# A helical minibinder against a Novosphingobium DUF6306 protein

The target is a DUF6306 domain-containing protein from Novosphingobium, and the sequence used may cover just one domain. The site is a mostly helical surface that mixes charged and nonpolar side chains, with a loop at one edge.

Target sequence: MTEKPASPVCYADEADDAYMGYAQRQEILDVLNALLEMERACSRIALASSQLEEAVGYGCLMLNIHEDAAHWCGMLGRHIQSLGGDPSPKTGSFFKKAMALAETLERLALFNHEQSRMVRKLEHLMPRIRDNALHRGLKAMTDKKRAAIEWSSEYLHEARKKPPSSK

Starting binder, 70 residues: DPREEVERLIRARKRRLEELLEAGEISEAQLEEFLRAAEELEEKGEAADLVEVDEFLYDISQAYREIVRQ

Predicted starting complex, target first:
Amino acid sequence: MTEKPASPVCYADEADDAYMGYAQRQEILDVLNALLEMERACSRIALASSQLEEAVGYGCLMLNIHEDAAHWCGMLGRHIQSLGGDPSPKTGSFFKKAMALAETLERLALFNHEQSRMVRKLEHLMPRIRDNALHRGLKAMTDKKRAAIEWSSEYLHEARKKPPSSK
Amino acid sequence: DPREEVERLIRARKRRLEELLEAGEISEAQLEEFLRAAEELEEKGEAADLVEVDEFLYDISQAYREIVRQ
Repeated sequence: MTEKPASPVCYADEADDAYMGYAQRQEILDVLNALLEMERACSRIALASSQLEEAVGYGCLMLNIHEDAAHWCGMLGRHIQSLGGDPSPKTGSFFKKAMALAETLERLALFNHEQSRMVRKLEHLMPRIRDNALHRGLKAMTDKKRAAIEWSSEYLHEARKKPPSSK
Repeated sequence: DPREEVERLIRARKRRLEELLEAGEISEAQLEEFLRAAEELEEKGEAADLVEVDEFLYDISQAYREIVRQ
């Protein structure tokens, strides 16, 4: 079979998916790679944060987030490969932005906000995923992120009840 | 450079575990367990693709957390 950019079969498949409300393959690949690059950034941020001398609760939270992010990088990479794409080797630019914040609670708040944005992106994508295995992986990722966001929010709330000493 | 970052992590974690060992907070067997896990990446080195490197990061991070338990 000659591979042509405008194959009628390829267009028919894309039209059927669009009609059913499913995401196109290239859109899925673009979103998965964007998530992968962000997850690498999140993994690095959490790891670096866990290595700073911080309160024990903060350190445990950061290690948990780091471990989860590493898990999702592998999951996303495998699904990108399964769809015939190339997993991105890049670490998202969020790493530099987050690590530029010296204050622990400010960095955590920024990080938590970005995690919430990722959850919304995942929630938008999941109903449009035809592949059951990918949908299950994204749901697991979303569920764990919601738990981590809640843990981070509780930590921020408790830390703000006892404001730090002046400077 | 995901591979380079994992190698940097392994060195940092080894140093931390050596400190804990000297402080009597972990055993030599626990340090050896971590080092054995880390050798698997070194053995795969240049042959490991990006996904395998990401999966290995998860494995080594789990091994570390199990030792430090916090």

All structures here are computed, and each binding outcome is judged from a predicted interface, with nothing measured.

The binder's helix 1 starts against the target's Arg40, Arg44 and Leu47. Its helix 3 runs along the target helix from His66 to Gln81 and reaches Pro87 and Pro89 in the loop. Each step makes one or more substitutions in the binder and is compared with the parent, meaning the best design so far.

## Helix 3 and its neighbours

Step 1 is L50H, and the variant is predicted to bind far less strongly than the parent. The binder's Leu50, in helix 3, rests on the target's Pro89, but with histidine the model finds no reliable placement. A proline ring offers a nonpolar surface, which may be a poor partner for a polar imidazole.

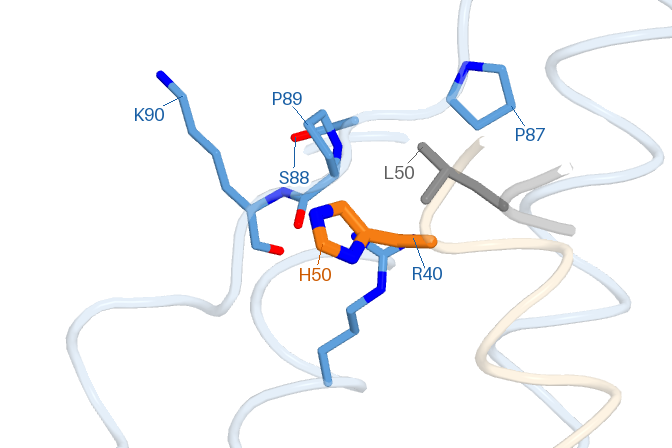
L50H laid onto the parent's pose near target Arg40 and Pro89, with the old side chain gray, the new one orange and target residues blue. In every panel, a dashed line is a polar contact in that particular model; some don't hold up in repeat predictions, and the text doesn't count them.

Given L9W + E52Q + R65N in step 2, the variant is expected to fall far short of the parent. In the parent, binder Leu9 sits on target Leu47, Glu52 grazes target Arg78, and Arg65 forms a salt bridge with target Glu67. The variant adds bulk and removes two charges, and its pose is uncertain, so no single substitution can be blamed.

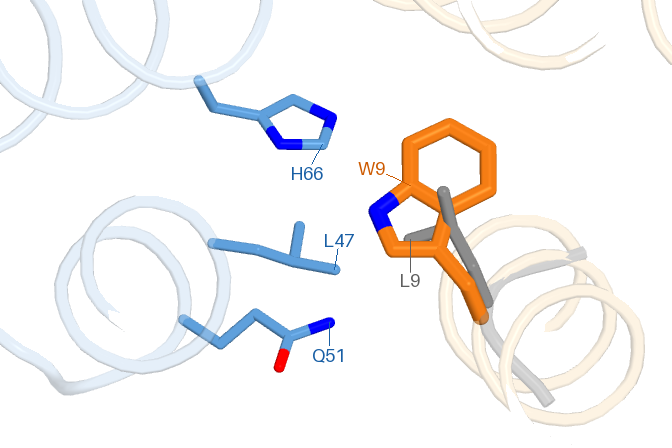
L9W laid onto the parent's pose, with target Leu47, Gln51 and His66.

Per the model, L50Q in step 3 moves binding sharply downward. Again no dependable pose emerges. Glutamine is flexible and close to leucine in size, which suggests that the trouble beside the target's Pro89 is polarity more than bulk.

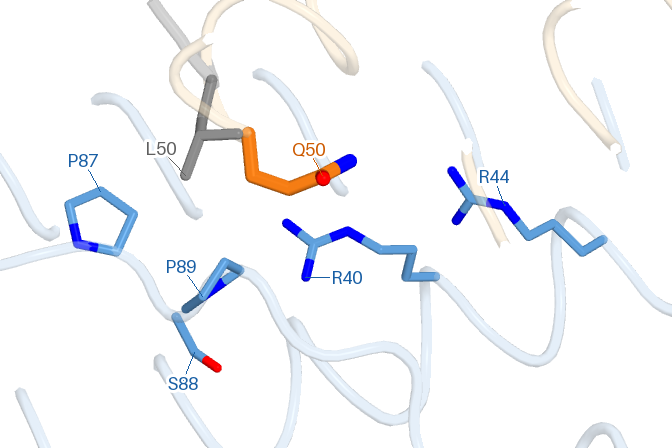
L50Q with target Arg40, Pro87 and Pro89.

In step 4, L57Q greatly improves predicted affinity and becomes the parent. The binder's Leu57 lies against target His66 and Ala70, whereas glutamine only brushes those two and Ser43. Elsewhere, binder Leu9 reaches His66, Asp49 hydrogen bonds to target Gln81, and Ser61 replaces Gln62 against target Glu67. An amide may suit this partly polar spot and let the helices settle differently, though its own light contacts do not explain so large a gain.

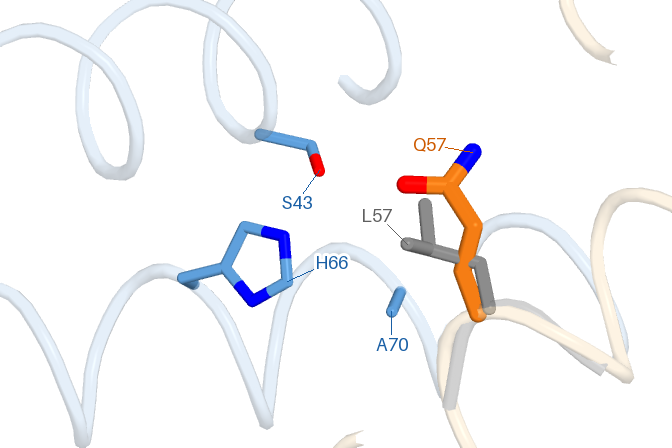
L57Q with target Ser43, His66 and Ala70.

Step 5, D54H, is predicted to bind more avidly than the parent and is carried forward. The binder's Asp54 makes a salt bridge with target Arg40 and touches Cys73. Histidine keeps the Cys73 contact and both hydrogen bonds to Arg40 and lies against it, so its ring plausibly offers more surface in exchange for the charge.

On helix 1, binder Arg13 now contacts target Leu63, hydrogen bonds to its backbone and pairs with Glu67. A close approach of like charges, binder Arg8 and target Arg44, disappears, as does the bond from Asp49 to Gln81.

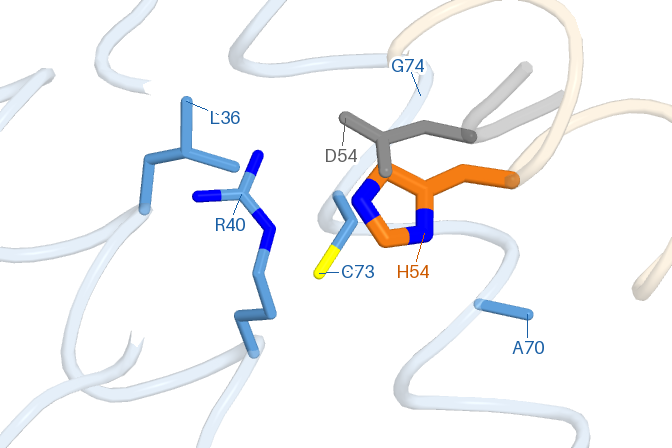
D54H with target Arg40, Ala70 and Cys73.

## Helix 1 and the loop-facing end of helix 3

The predicted verdict on step 6, L9E, is unchanged binding, so the parent stays. Like leucine, the binder's Glu9 lies against target Leu47 and His66, and it adds a hydrogen bond to the histidine. However, binder Arg13 leaves target Leu63 and Glu67 for Ser50, and Arg8 again sits near target Arg44. The gains and losses may cancel.

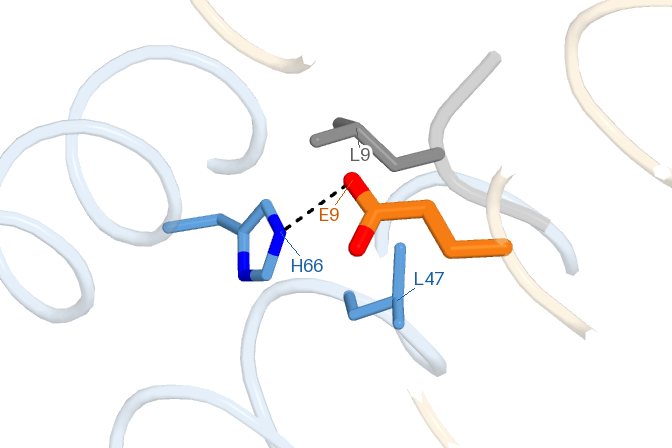
L9E with target Leu47 and His66.

Step 7, E52W, is computed to bind much less strongly. The binder's Glu52 only skims the target's Arg78, yet with tryptophan the model cannot settle on a pose. Lost charge attraction or added bulk could be responsible, but such a faint contact does not explain the size of the drop.

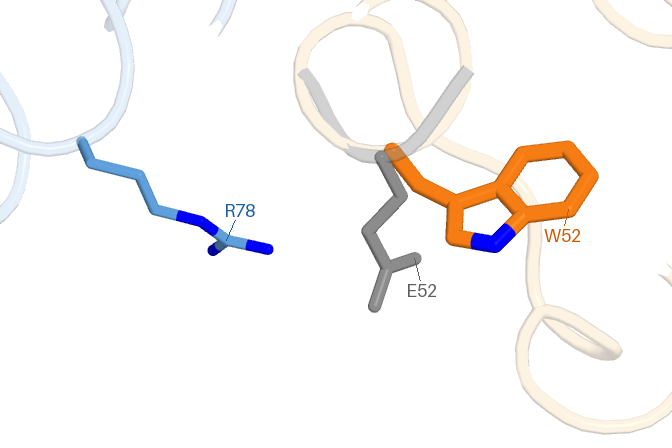
E52W with target Arg78.

With R8L + L50P + E66R in step 8, the variant is expected to roughly equal the parent, which is retained. Binder position 8 swaps a backbone hydrogen bond to target Gln51 for packing against it, and position 66 has no consistent contact either way. Pro50 keeps leucine's contact with target Pro89 but loses Arg40, while binder Val51 shifts from target Gly77 and Arg78 toward Pro89. Proline is nonpolar and often fits near the start of a helix, which may be why it is accommodated.

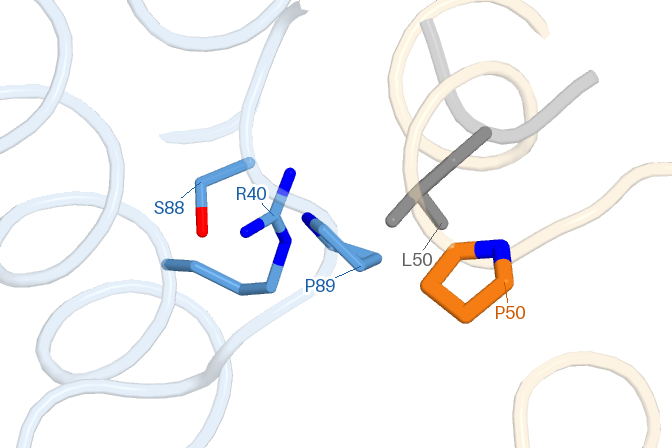
L50P with target Arg40, Ser88 and Pro89.

After P2L + A12V + G45V in step 9, modelled binding moves upward, and all three are carried forward. The binder's Pro2 has no stable contact by this stage, while Leu2 lies against target Arg40 and Arg44, whose long aliphatic stems can suit a leucine. Val12 adds target Gln51 to the Leu63 contact that alanine makes. Position 45, in helix 2, has no lasting target contact before or after.

Binder Arg8 also gains target Leu47, while Gln57 loses a hydrogen bond to target His66. This step alone cannot apportion the credit.

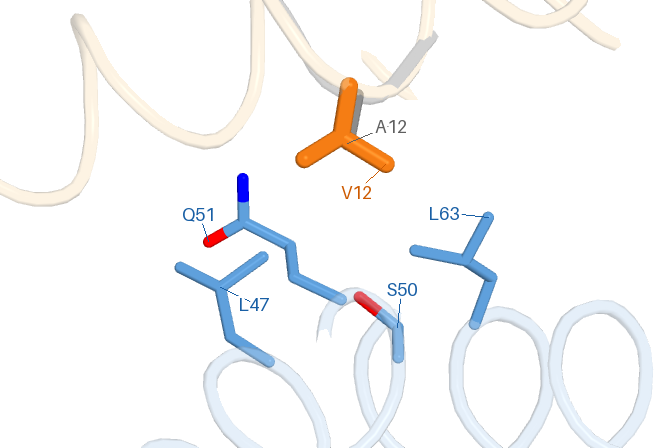
A12V with target Leu47, Gln51 and Leu63.

In step 10, R13K + E55Y + Q62F greatly weakens predicted affinity. In the parent, binder Arg13 touches target Leu63 and pairs with Glu67, Glu55 pairs with target Arg78, and Gln62 is at the fringe of Glu67. The variant has no trustworthy pose. Tyrosine cannot keep the salt bridge and lysine has different reach and bonding geometry from arginine, but neither is tested alone.

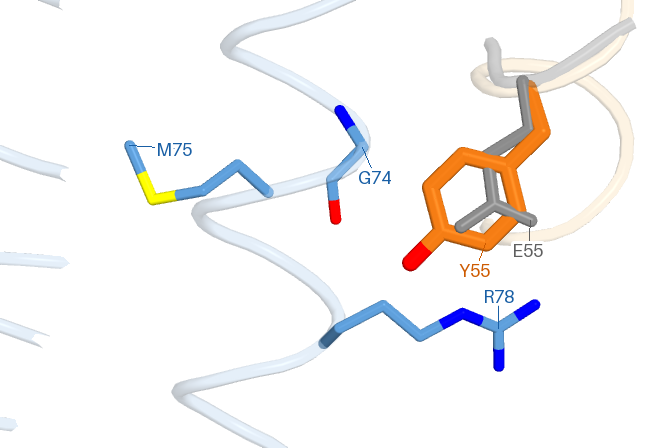
E55Y laid onto the parent's pose, with target Gly74, Met75 and Arg78.

Step 11 takes L50P by itself, and it is expected to bind about as well as the parent, which stays. The binder's proline keeps the contact with target Pro89, although Leu2 loses target Arg40 and Arg8 loses target Leu47. Together with the histidine and glutamine results, this suggests that position 50 needs nonpolar character more than leucine's exact shape.

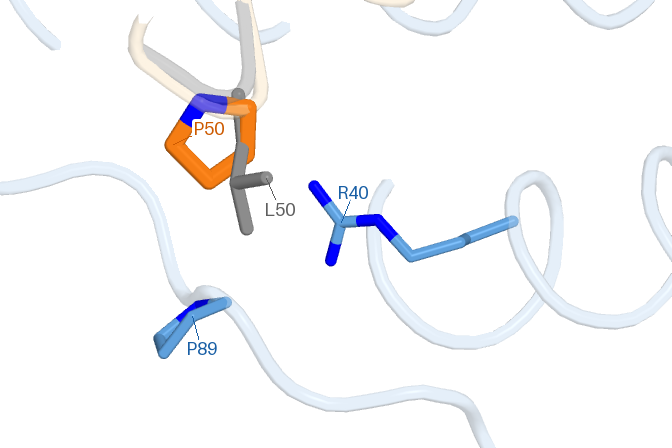
L50P with target Arg40 and Pro89.

## Along the face of helix 1

For step 12, L9F, the computed verdict is much reduced binding. The binder's Leu9 touches both target Leu47 and His66, while phenylalanine keeps only Leu47. Binder Leu2 also loses target Arg40 and Arg44, and Val12 loses target Leu63. The rigid ring may push helix 1 out of place, which would fit the tolerance for the slimmer glutamate and the poor showing of the tryptophan combination.

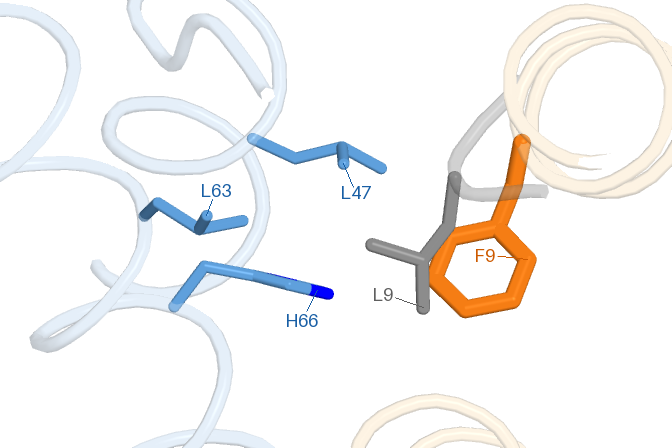
L9F with target Leu47, Leu63 and His66.

The D1S variant in step 13 is predicted to bind about as strongly as the parent and is not kept. The binder's terminal Asp1 has no persistent contact, and serine just reaches target Arg44. Binder Arg8 loses target Leu47 and Gln51 with no evident cost, so these contacts appear peripheral.

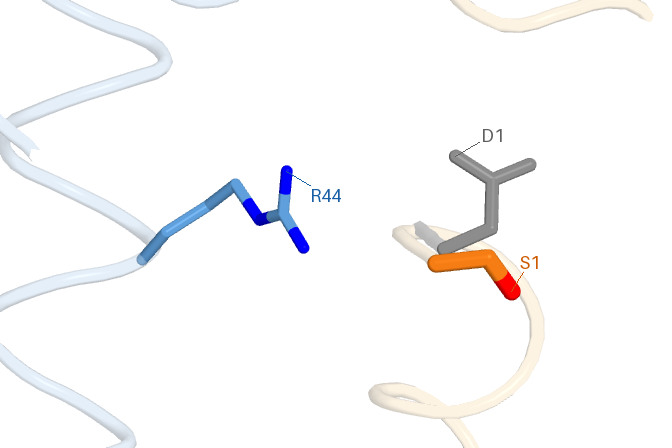
D1S with target Arg44.

Given E5D in step 14, expected binding again matches the parent, which stays. The binder's Glu5 lies on target Arg44 and Leu47 and forms a salt bridge with the arginine. The shorter aspartate keeps only Leu47, while binder Gln57 regains its hydrogen bond to target His66. The salt bridge seems dispensable, or is compensated.

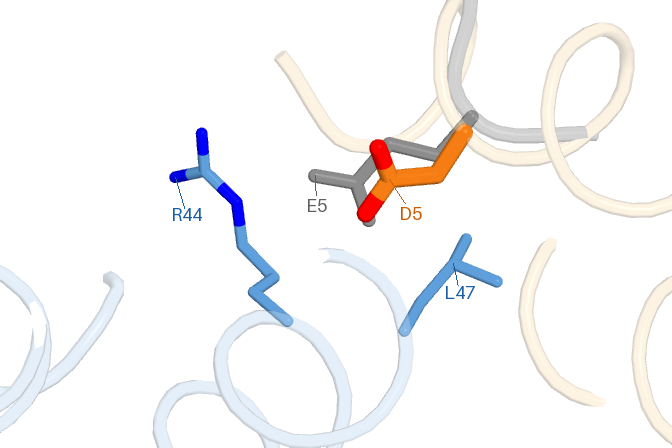
E5D with target Arg44 and Leu47.

In step 15, the model has V12G moving binding downward. The binder's Val12 touches target Gln51 and Leu63, whereas glycine holds no regular contact, and binder Arg8 loses target Leu47. Removing the side chain probably uncovers a nonpolar patch, and glycine may also loosen the helix.

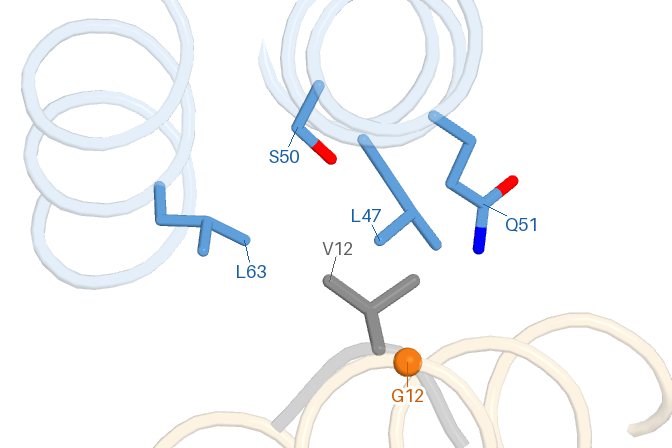
V12G with target Leu47, Gln51 and Leu63.

Step 16, L2A + R13I + E52D, strongly weakens predicted affinity, and the pose is unresolved. It trims the binder leucine lying on target Arg40 and Arg44, removes Arg13's salt bridge to target Glu67, and shortens the acid near target Arg78. Positions 13 and 52 both figure in earlier large losses, but these three effects cannot be separated.

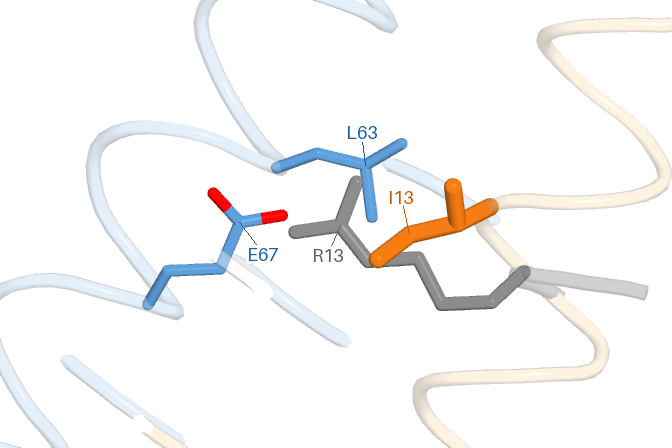
R13I with target Leu63 and Glu67.

Step 17, E5M, is expected to bind about as well as the parent and does not replace it. The binder's methionine gives up the salt bridge but still lies on target Arg44 and Leu47, and adds Ser43. Glutamate, aspartate and methionine all reach Leu47, suggesting that position 5 does not depend on charge.

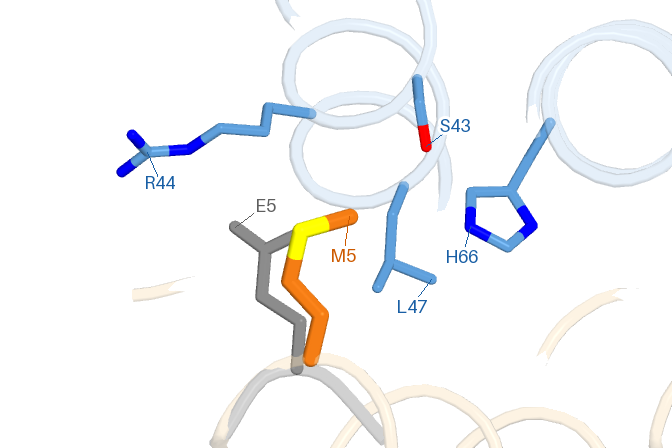
E5M with target Ser43, Arg44 and Leu47.

The predicted verdict on step 18, V12A, is essentially unchanged binding, so valine stays. The binder's alanine loses target Gln51 but keeps Leu63, which glycine does not. A methyl group therefore seems sufficient, and the gain in step 9 more likely owes something to P2L or G45V than to A12V alone.

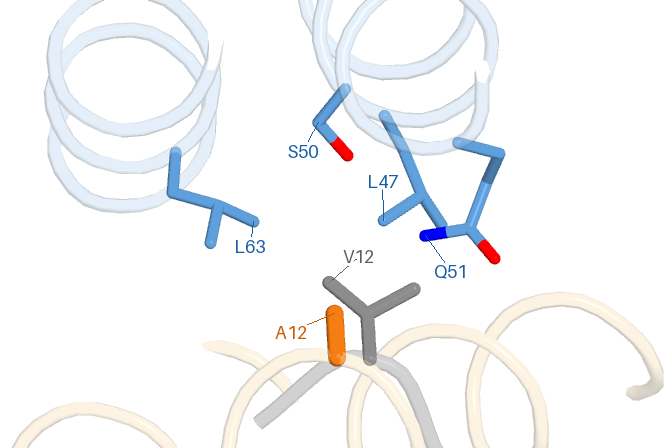
V12A with target Leu47, Gln51 and Leu63.

## The whole interface

The best design is the step 9 variant, carrying P2L + A12V + G45V + D54H + L57Q. It is predicted to bind far better than the starting design, with a confidently modelled interface.

Final binder: DLREEVERLIRVRKRRLEELLEAGEISEAQLEEFLRAAEELEEKVEAADLVEVHEFQYDISQAYREIVRQ

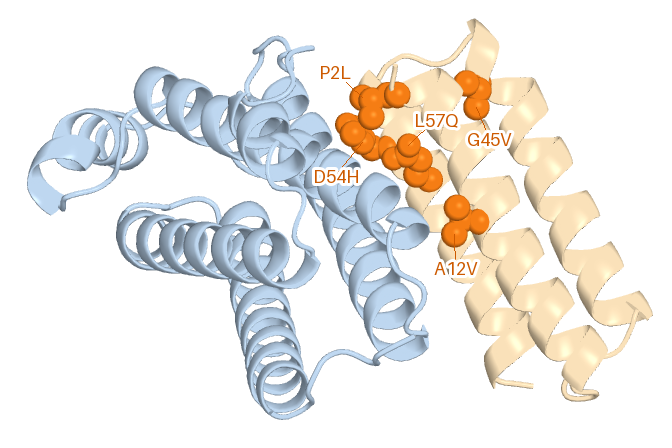
The final complex, with the target pale blue, the binder pale orange and side chains that differ from the start as orange spheres.

On binder helix 3, the predictions favor glutamine over leucine at 57, beside target His66, and histidine over aspartate at 54, against target Arg40 and Cys73. Position 50 wants a nonpolar residue, leucine or proline, on target Pro89. Binder Val51 and Tyr58 also cover much of the site, but neither is varied.

On helix 1, they favor a nonaromatic side chain at 9, against target Leu47 and His66, and at least a methyl group at 12, against target Leu63. Leucine at 2 fits the target's arginine stems, though its benefit is not isolated. Positions 1 and 5 look permissive.

The predictions argue against histidine or glutamine at binder position 50, phenylalanine at 9, glycine at 12 and tryptophan at 52. They also lean toward keeping the salt bridges from binder Arg13 and Arg65 to target Glu67 and from binder Glu55 to target Arg78, although that evidence comes only from combined substitutions.